Researcher: The target is a DinB-like domain-containing protein from Bacillaceae, possibly just one domain of it, with this sequence: MNQQKETVIENCHHTLEWIENLHNISEEKWRKPIAKGKWTVAEVVGHFIYWDQYFINRIPEIIDESTLTQVDIESVNQEASRESKTKSKEEIFERFHQVREELIQLLQSLDDDLWDQEFHTNNGQYTLYGDLKRLINHDQHHIKQLEHVIY

The starting binder is a nanobody: QVQLQESGGGLVQAGGSLRLSCAASERIVGVISMGWFRQAPGREREFLAQIRWRSGKTYYAESVKDRTTISRDNAKNTVYLEMNNLNADDTGIYFCAAGFSRDIPDPEKYKYWGQGTQVTVSS

The two are predicted to dock like this:
């Protein structure tokens, strides 16, 4: 197994388990901003769902050397925030579990040889690990933010 | 579990056309390409065509390129093969397959396979 592939998949599992351990926090903590002017815990978890969907769609585009779909980050964040406010805690955790498991399944399905390749789209050069480090960094960043709220 | 099901095989007259479809039982997470292969009696499995699932890019074996079209419908999880001007050498079992690499003709690089559909070309 490719070490880079294993690293990304291990991160995905770690994040899934860590976030799911939040299921038992109070509704008050779930809905409280993590700091002044920041998202609530609910919004952070909802944000993970949309980031996972972004990578689920993006990985095949990179591999096929297609034109990459442009994503408006502000629109994604607004949609994640809106969904977190209209859905129950249970619904959001169920959705996160489903989407993260889909991402893990996608990553597991990829041929190991793909992790050794460079991909050339019309706007840039990519590797799977180089692009997916953004997922790892994103996950770690938000877990760190949430640790301050839980305790 | 993903299952691929070919349909549209059967008896075809020489000079006629072949129209096959291959439906997946559910969306194939992570699929990069779908391909068509065939196996004539006493021969090894032969690559015919591949389509990249996302982009729609197509690739064809040189021997059939001029008379073959692969296409797909992502919403129906279905890939299609058309082949015209059939002759006796086109007789065989036709298979669809799902790939998770960038390889094109190597059957060992395809992960999910249909059971195949028999095509027989009569003279």

How does it sit?

Modeller: Every structure and outcome here is a computed prediction, not an assay measurement. Numbering runs sequentially along each chain, without an antibody scheme.

The nanobody covers a mostly helical surface. In CDR1, R27 forms a salt bridge with target E102, V29 packs against target E102 and L106, and I32 meets target I63. In CDR2, R52 and S55 bond to target D64, while R54 reaches target N57 and E61. In CDR3, F100 and S101 lie along target S109 and D111, R102 reaches target E65, and K109 pairs with target D111 and D113.

Researcher: What does V29I/R102H, in CDR1 and CDR3, do?

Modeller: Predicted affinity is much lower, and no reliable pose emerges. In the incumbent, our best design so far, R102 lies against target I63, L114 and F119 and forms a salt bridge with E65. Histidine is shorter and mostly neutral, so it probably cannot do both jobs. Isoleucine could also crowd target E102 and L106, so the blame is uncertain.

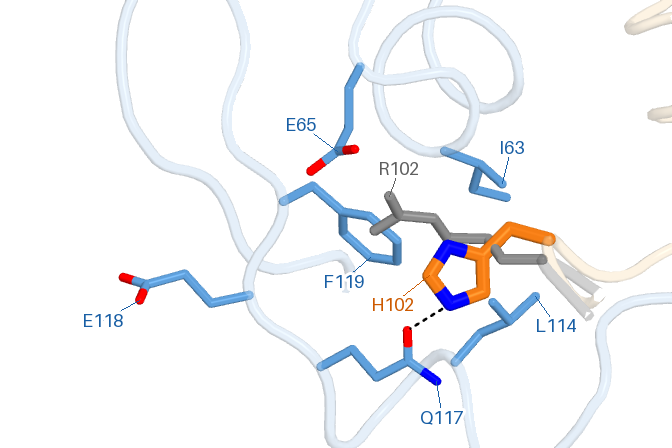
R102H near target I63, E65, L114 and F119, with the old side chain gray, the new one orange and target residues blue. These views use one predicted model apiece and draw its polar contacts as dashes; the text counts only contacts that most of the models share.

Researcher: What about F100K in CDR3?

Modeller: It is expected to be a far weaker binder, with no dependable placement. F100 rests on target S109 and makes a backbone-to-backbone hydrogen bond with D111. A flexible, charged lysine may be a poor substitute for that flat ring.

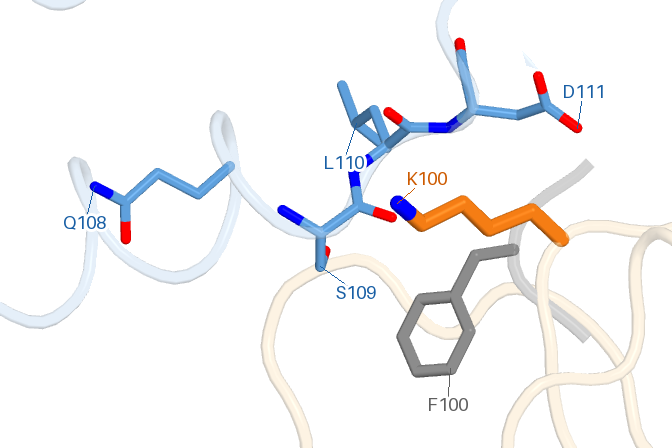
F100K overlaid on the incumbent's pose, beside target S109, L110 and D111.

Researcher: And I32M in CDR1?

Modeller: This mutation is expected to reduce affinity sharply. I32 packs against target I63, whereas the variant has no clear docking position. Methionine is also hydrophobic but longer and unbranched, which suggests that shape matters here.

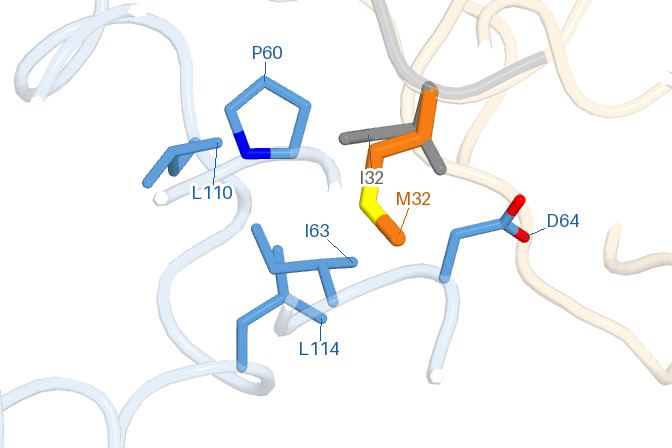
I32M overlaid on the incumbent's pose, near target P60, I63 and D64.

Researcher: How does I32F compare?

Modeller: Predicted affinity again falls far below the incumbent's, and the pose is uncertain. A rigid ring may not fit where the compact isoleucine meets target I63.

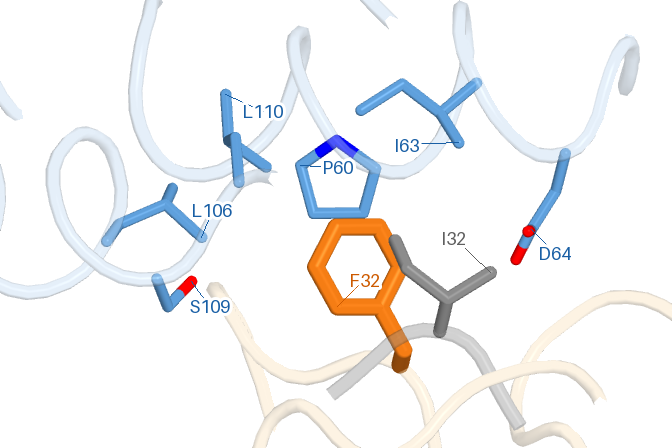
I32F among target P60, I63, L106 and L110.

Researcher: What happens with R54V/K111Q, in CDR2 and CDR3?

Modeller: The pair is expected to enhance affinity and becomes the incumbent. R54 gives up its salt bridge with target E61 and its hydrogen bond to the N57 backbone. Valine instead packs against target P60, E61 and D64, and its backbone bonds to D64. A compact side chain may sit better on this helix. Binder K111 only grazes target S109 and glutamine makes no lasting contact, but the two mutations' effects cannot be separated.

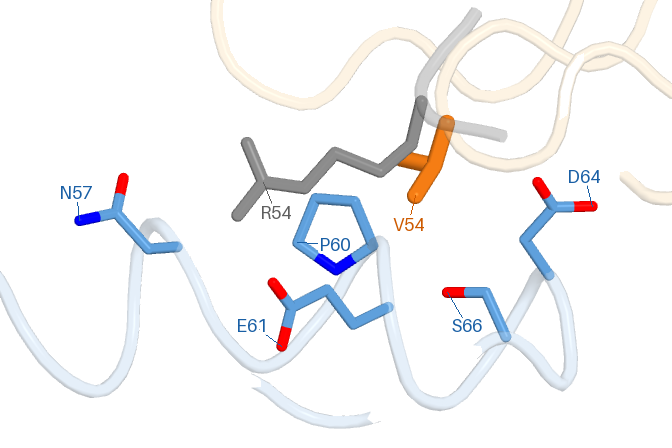
R54V beside target N57, P60, E61 and D64.

Researcher: Where does S33A/K57R, in CDR1 and CDR2, lead?

Modeller: To a design expected to be a stronger binder, so both mutations carry forward. Binder K57 has no stable contact, but arginine, with its longer reach, forms a salt bridge with target D64 and a hydrogen bond to its backbone. Position 33 stays off the target either way. Elsewhere, binder Q111 gains a bond to the target S109 backbone, and R27 loses its salt bridge with target E102. The new arginine contacts are a plausible cause, though not an isolated one.

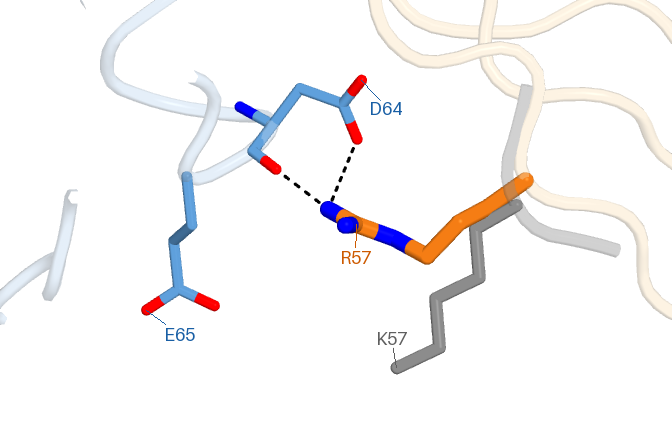
K57R next to target D64 and E65.

Researcher: Take I32T/S101D, in CDR1 and CDR3.

Modeller: Predicted affinity is far lower. Threonine keeps isoleucine's contacts with target P60 and I63, although it is more polar. S101 packs against target D111, whereas aspartate touches L114 and brings a negative charge close to D111, probably repelling it. Binder F100 loses its backbone bond to D111, and R102 leaves target I63 while gaining a bond to Q117.

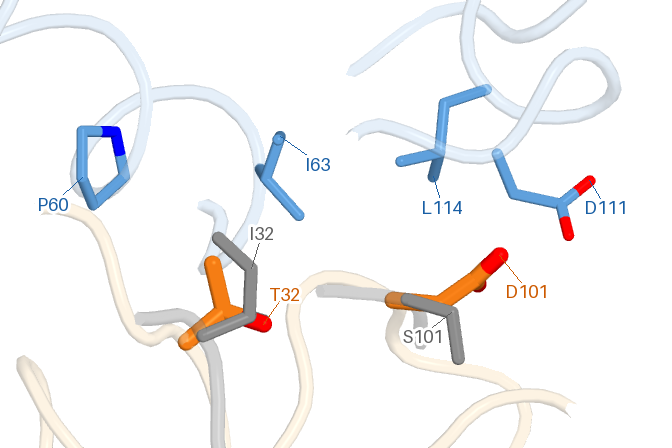
I32T/S101D with target P60, I63, D111 and L114.

Researcher: What comes of I104P/Q111K, both in CDR3?

Modeller: They are expected to reduce affinity greatly. Binder position 111 trades its hydrogen bond to target S109 for a salt bridge with target D111. Despite that and some new contacts from F100 and R52, the F100 backbone bond is lost, S101 leaves target D111, and I32 leaves target P60. Position 104 has no persistent contact before or after, but proline may reshape the loop.

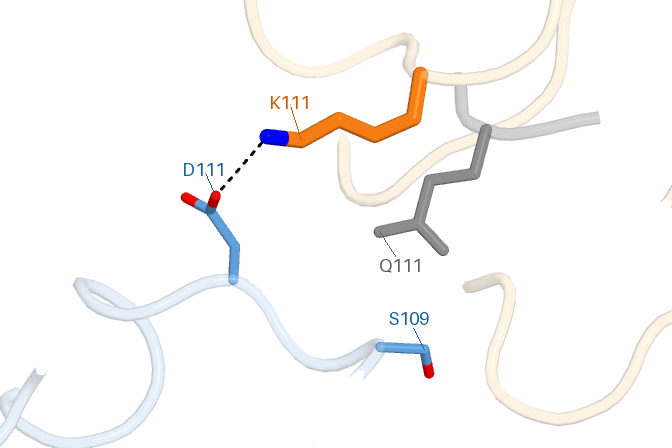
Q111K beside target S109 and D111.

Researcher: How does R52N in CDR2 fare?

Modeller: It is expected to be a much weaker binder and finds no settled pose. R52 packs against target D64 and pairs with its charge. Short, neutral asparagine cannot make that salt bridge, and binder R57 apparently cannot compensate.

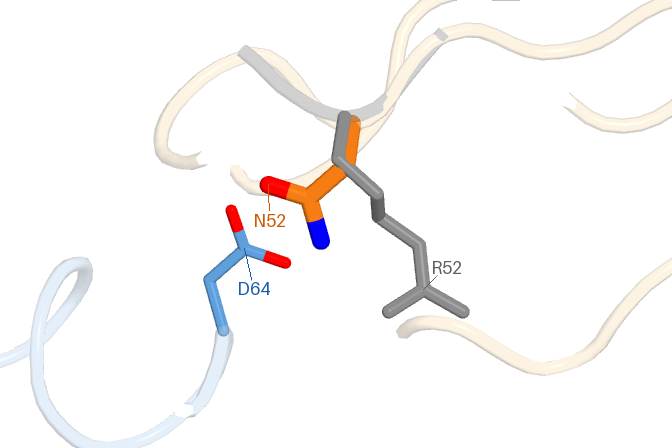
R52N overlaid on the incumbent's pose, facing target D64.

Researcher: Back in CDR3, what about F100S?

Modeller: Predicted affinity is much lower. The incumbent's ring covers target S109 and L110. Serine touches S109 and bonds to its backbone, but loses L110 and the backbone bond to D111. Binder S101 also leaves D111, although R27 regains target E102. The ring may help hold this stretch of CDR3 in place.

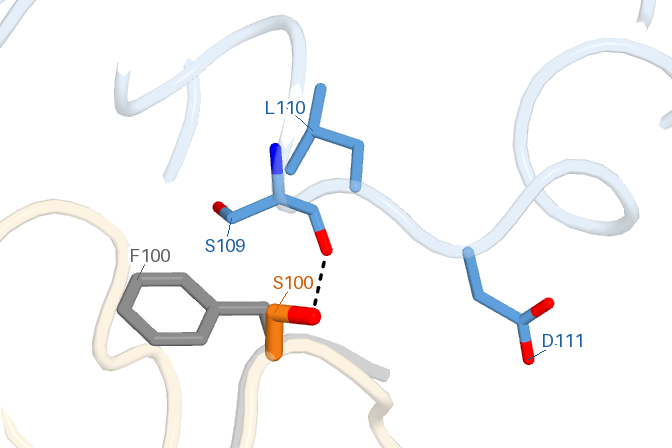
F100S against target S109, L110 and D111.

Researcher: And G30K/I32Y in CDR1?

Modeller: The combination is expected to cut affinity severely, leaving no trustworthy pose. G30 only brushes target P60 and L106, while I32 packs against P60 and I63. Both replacements add bulk where room may be scarce. That agrees with I32F, although lysine could contribute too.

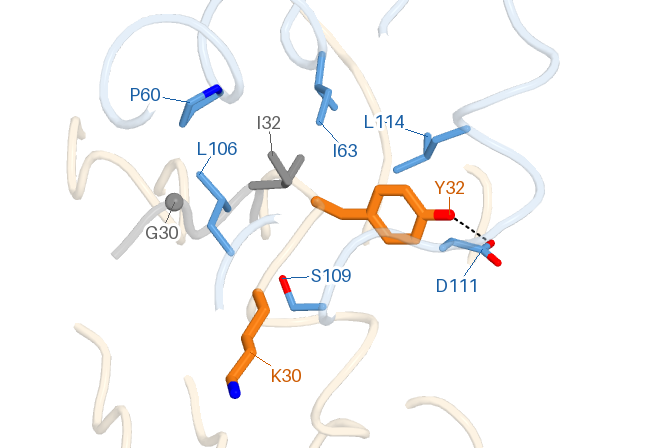
G30K/I32Y near target P60, I63, L106 and S109.

Researcher: What is the prediction for R27N/F100I, in CDR1 and CDR3?

Modeller: A far weaker binder, without a well-defined pose. R27 hardly reaches target N57 in the incumbent, so suspicion falls more on position 100. Branched isoleucine may not reproduce the ring's fit against target S109 and L110, but this round cannot isolate that.

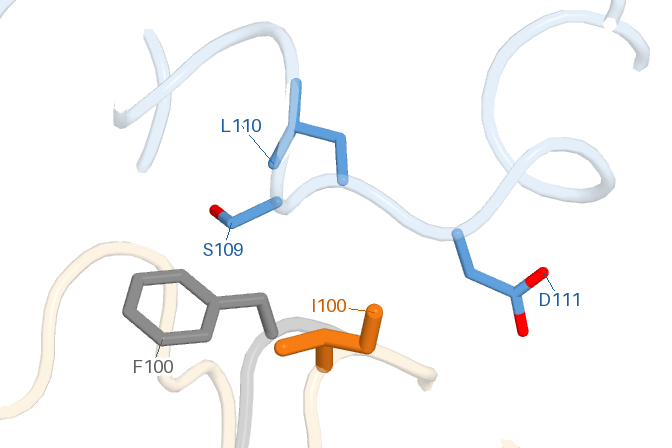
F100I beside target S109, L110 and D111.

Researcher: How about V31E/S55D, in CDR1 and CDR2?

Modeller: Predicted affinity drops a long way, and the placement becomes unreliable. S55 bonds to target D64 through both backbone and side chain. Aspartate would replace its hydroxyl with a charge that repels D64. V31 only skims target P60, though glutamate there adds further negative charge near an acidic surface.

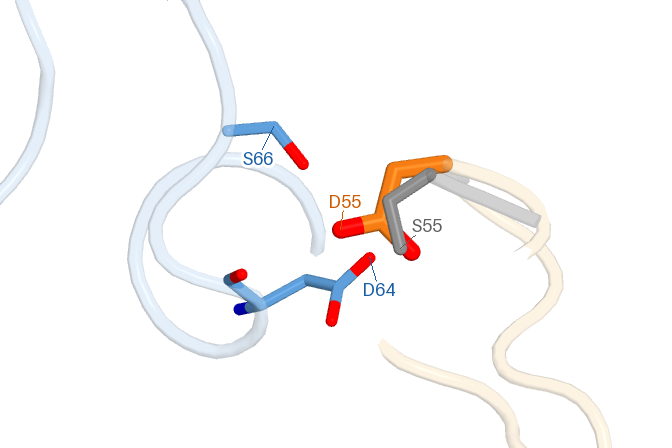
S55D overlaid on the incumbent's pose, near target D64 and S66.

Researcher: What does S101D do alone?

Modeller: It is expected to reduce affinity. Where serine rests on target D111, aspartate touches L114 and sits near the like charges of D111 and D113. Binder F100 and R102 lose their bonds to the target backbone, and R102 leaves L114, though it gains Q117. Repulsion probably shifts the loop. The drop is smaller than with I32T/S101D, suggesting that threonine carries its own cost.

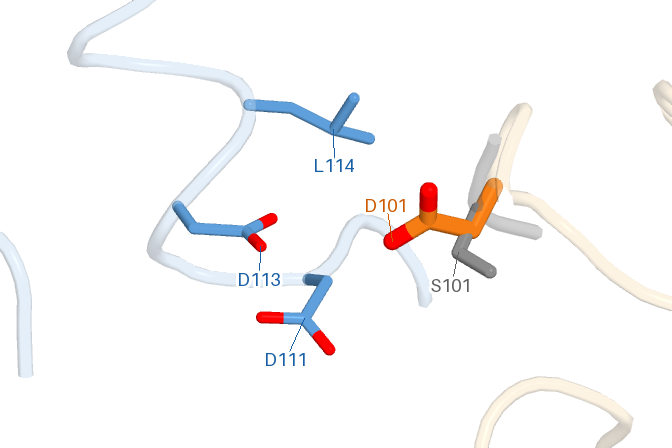
S101D near target D111, D113 and L114.

Researcher: And S55G/F100G, in CDR2 and CDR3?

Modeller: This is expected to be a much weaker binder, with no convincing pose. The glycines remove the hydroxyl that bonds to target D64 and the ring that covers target S109 and L110. They may also loosen both loops, and the shares of the loss are unknown.

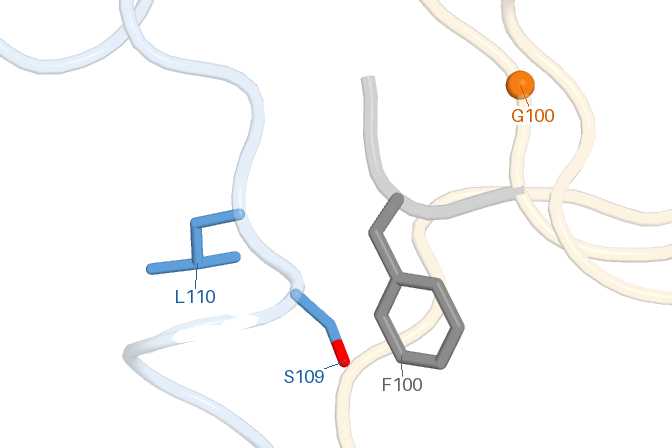
F100G overlaid on the incumbent's pose, by target S109 and L110.

Researcher: What follows from V54A in CDR2?

Modeller: Predicted affinity is lower. Valine packs against target P60 and D64, while alanine touches E61 and D64 but misses P60. This suggests that valine's methyl groups supply useful hydrophobic contact with the proline ring.

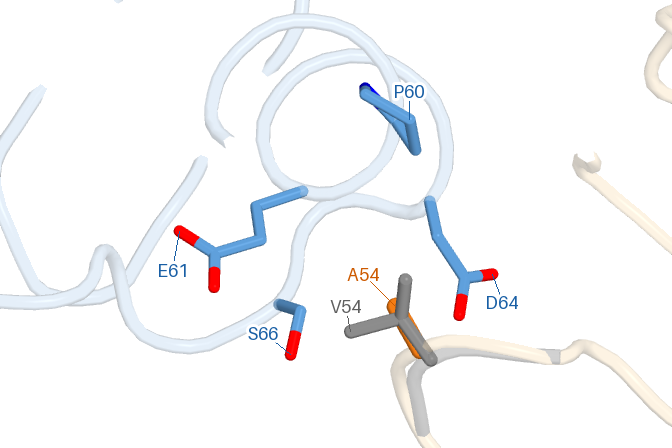
V54A beside target P60, E61 and D64.

Researcher: What about V54S/S55A in the same loop?

Modeller: Together they are expected to reduce affinity markedly. Serine at 54 also exchanges target P60 for E61, although its backbone bonds to D64. Alanine at 55 keeps its backbone bond to D64 but lacks the hydroxyl's. Binder F100 and R102 lose their bonds to the target backbone as R102 gains Q117, hinting that the disturbance spreads to CDR3.

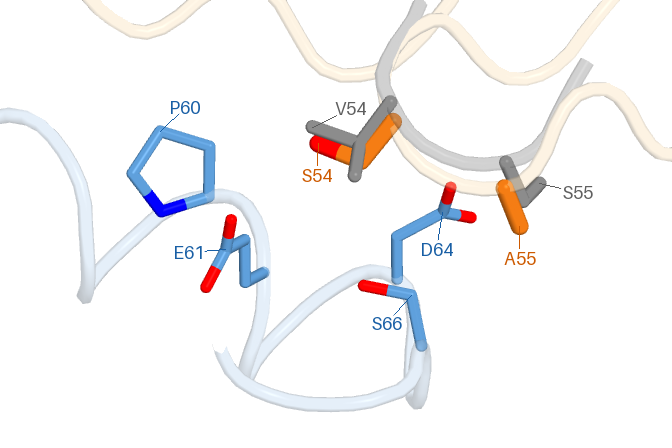
V54S/S55A with target P60, E61, D64 and S66.

Researcher: How does F100Y in CDR3 turn out?

Modeller: It is expected to be a stronger binder and becomes the incumbent. Tyrosine preserves the packing against target S109 and L110 and the backbone bond to D111, and also reaches L106. Its hydroxyl makes no identified hydrogen bond, so the gain may come from extending the ring's contact along the helix.

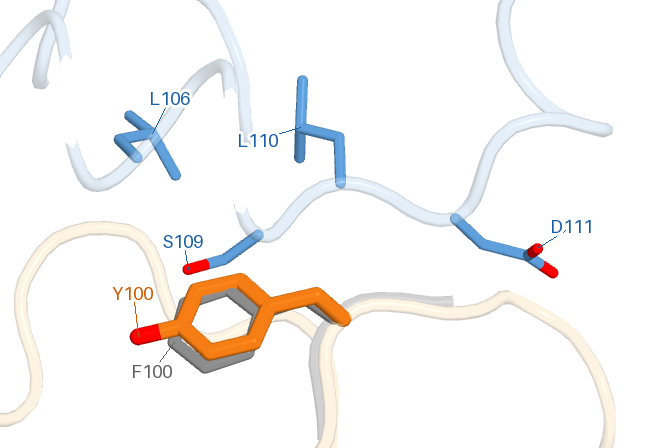
F100Y against target L106, S109, L110 and D111.

Researcher: Which design is best overall?

Modeller: The one carrying S33A/R54V/K57R/F100Y/K111Q. Its predicted affinity is far higher than the starting design's, and its interface is modelled with confidence. Its sequence is: QVQLQESGGGLVQAGGSLRLSCAASERIVGVIAMGWFRQAPGREREFLAQIRWVSGRTYYAESVKDRTTISRDNAKNTVYLEMNNLNADDTGIYFCAAGYSRDIPDPEKYQYWGQGTQVTVSS

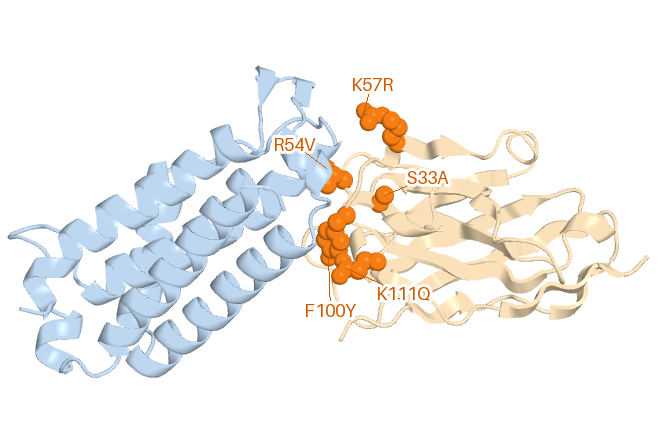
The whole final complex, with the target pale blue, the binder pale orange and side chains that differ from the start as orange spheres.

Researcher: What does this target want from a binder?

Modeller: The predictions favor surrounding target D64 with positive charges and hydrogen-bond donors, here binder R52, S55 and R57. Beside them, they favor compact, branched hydrophobic side chains: I32 against target P60 and I63, and V54 against P60.

In CDR3, they favor an aromatic ring at 100, preferably tyrosine, covering target L106, S109 and L110 while its backbone bonds to D111. Small, neutral S101 bonds to that same aspartate. Binder R102 spans target I63, L114 and F119 and pairs with E65, and binder K109 pairs with target D111 and D113, though neither is probed by a single mutation.

The predictions argue against acidic residues near the target's aspartates, longer or bulkier side chains at 32, smaller ones at 54, and losing the arginine at 52 or the ring at 100. Even on this acidic surface, an added salt bridge is not expected to help if the packing and backbone bonds around it are lost.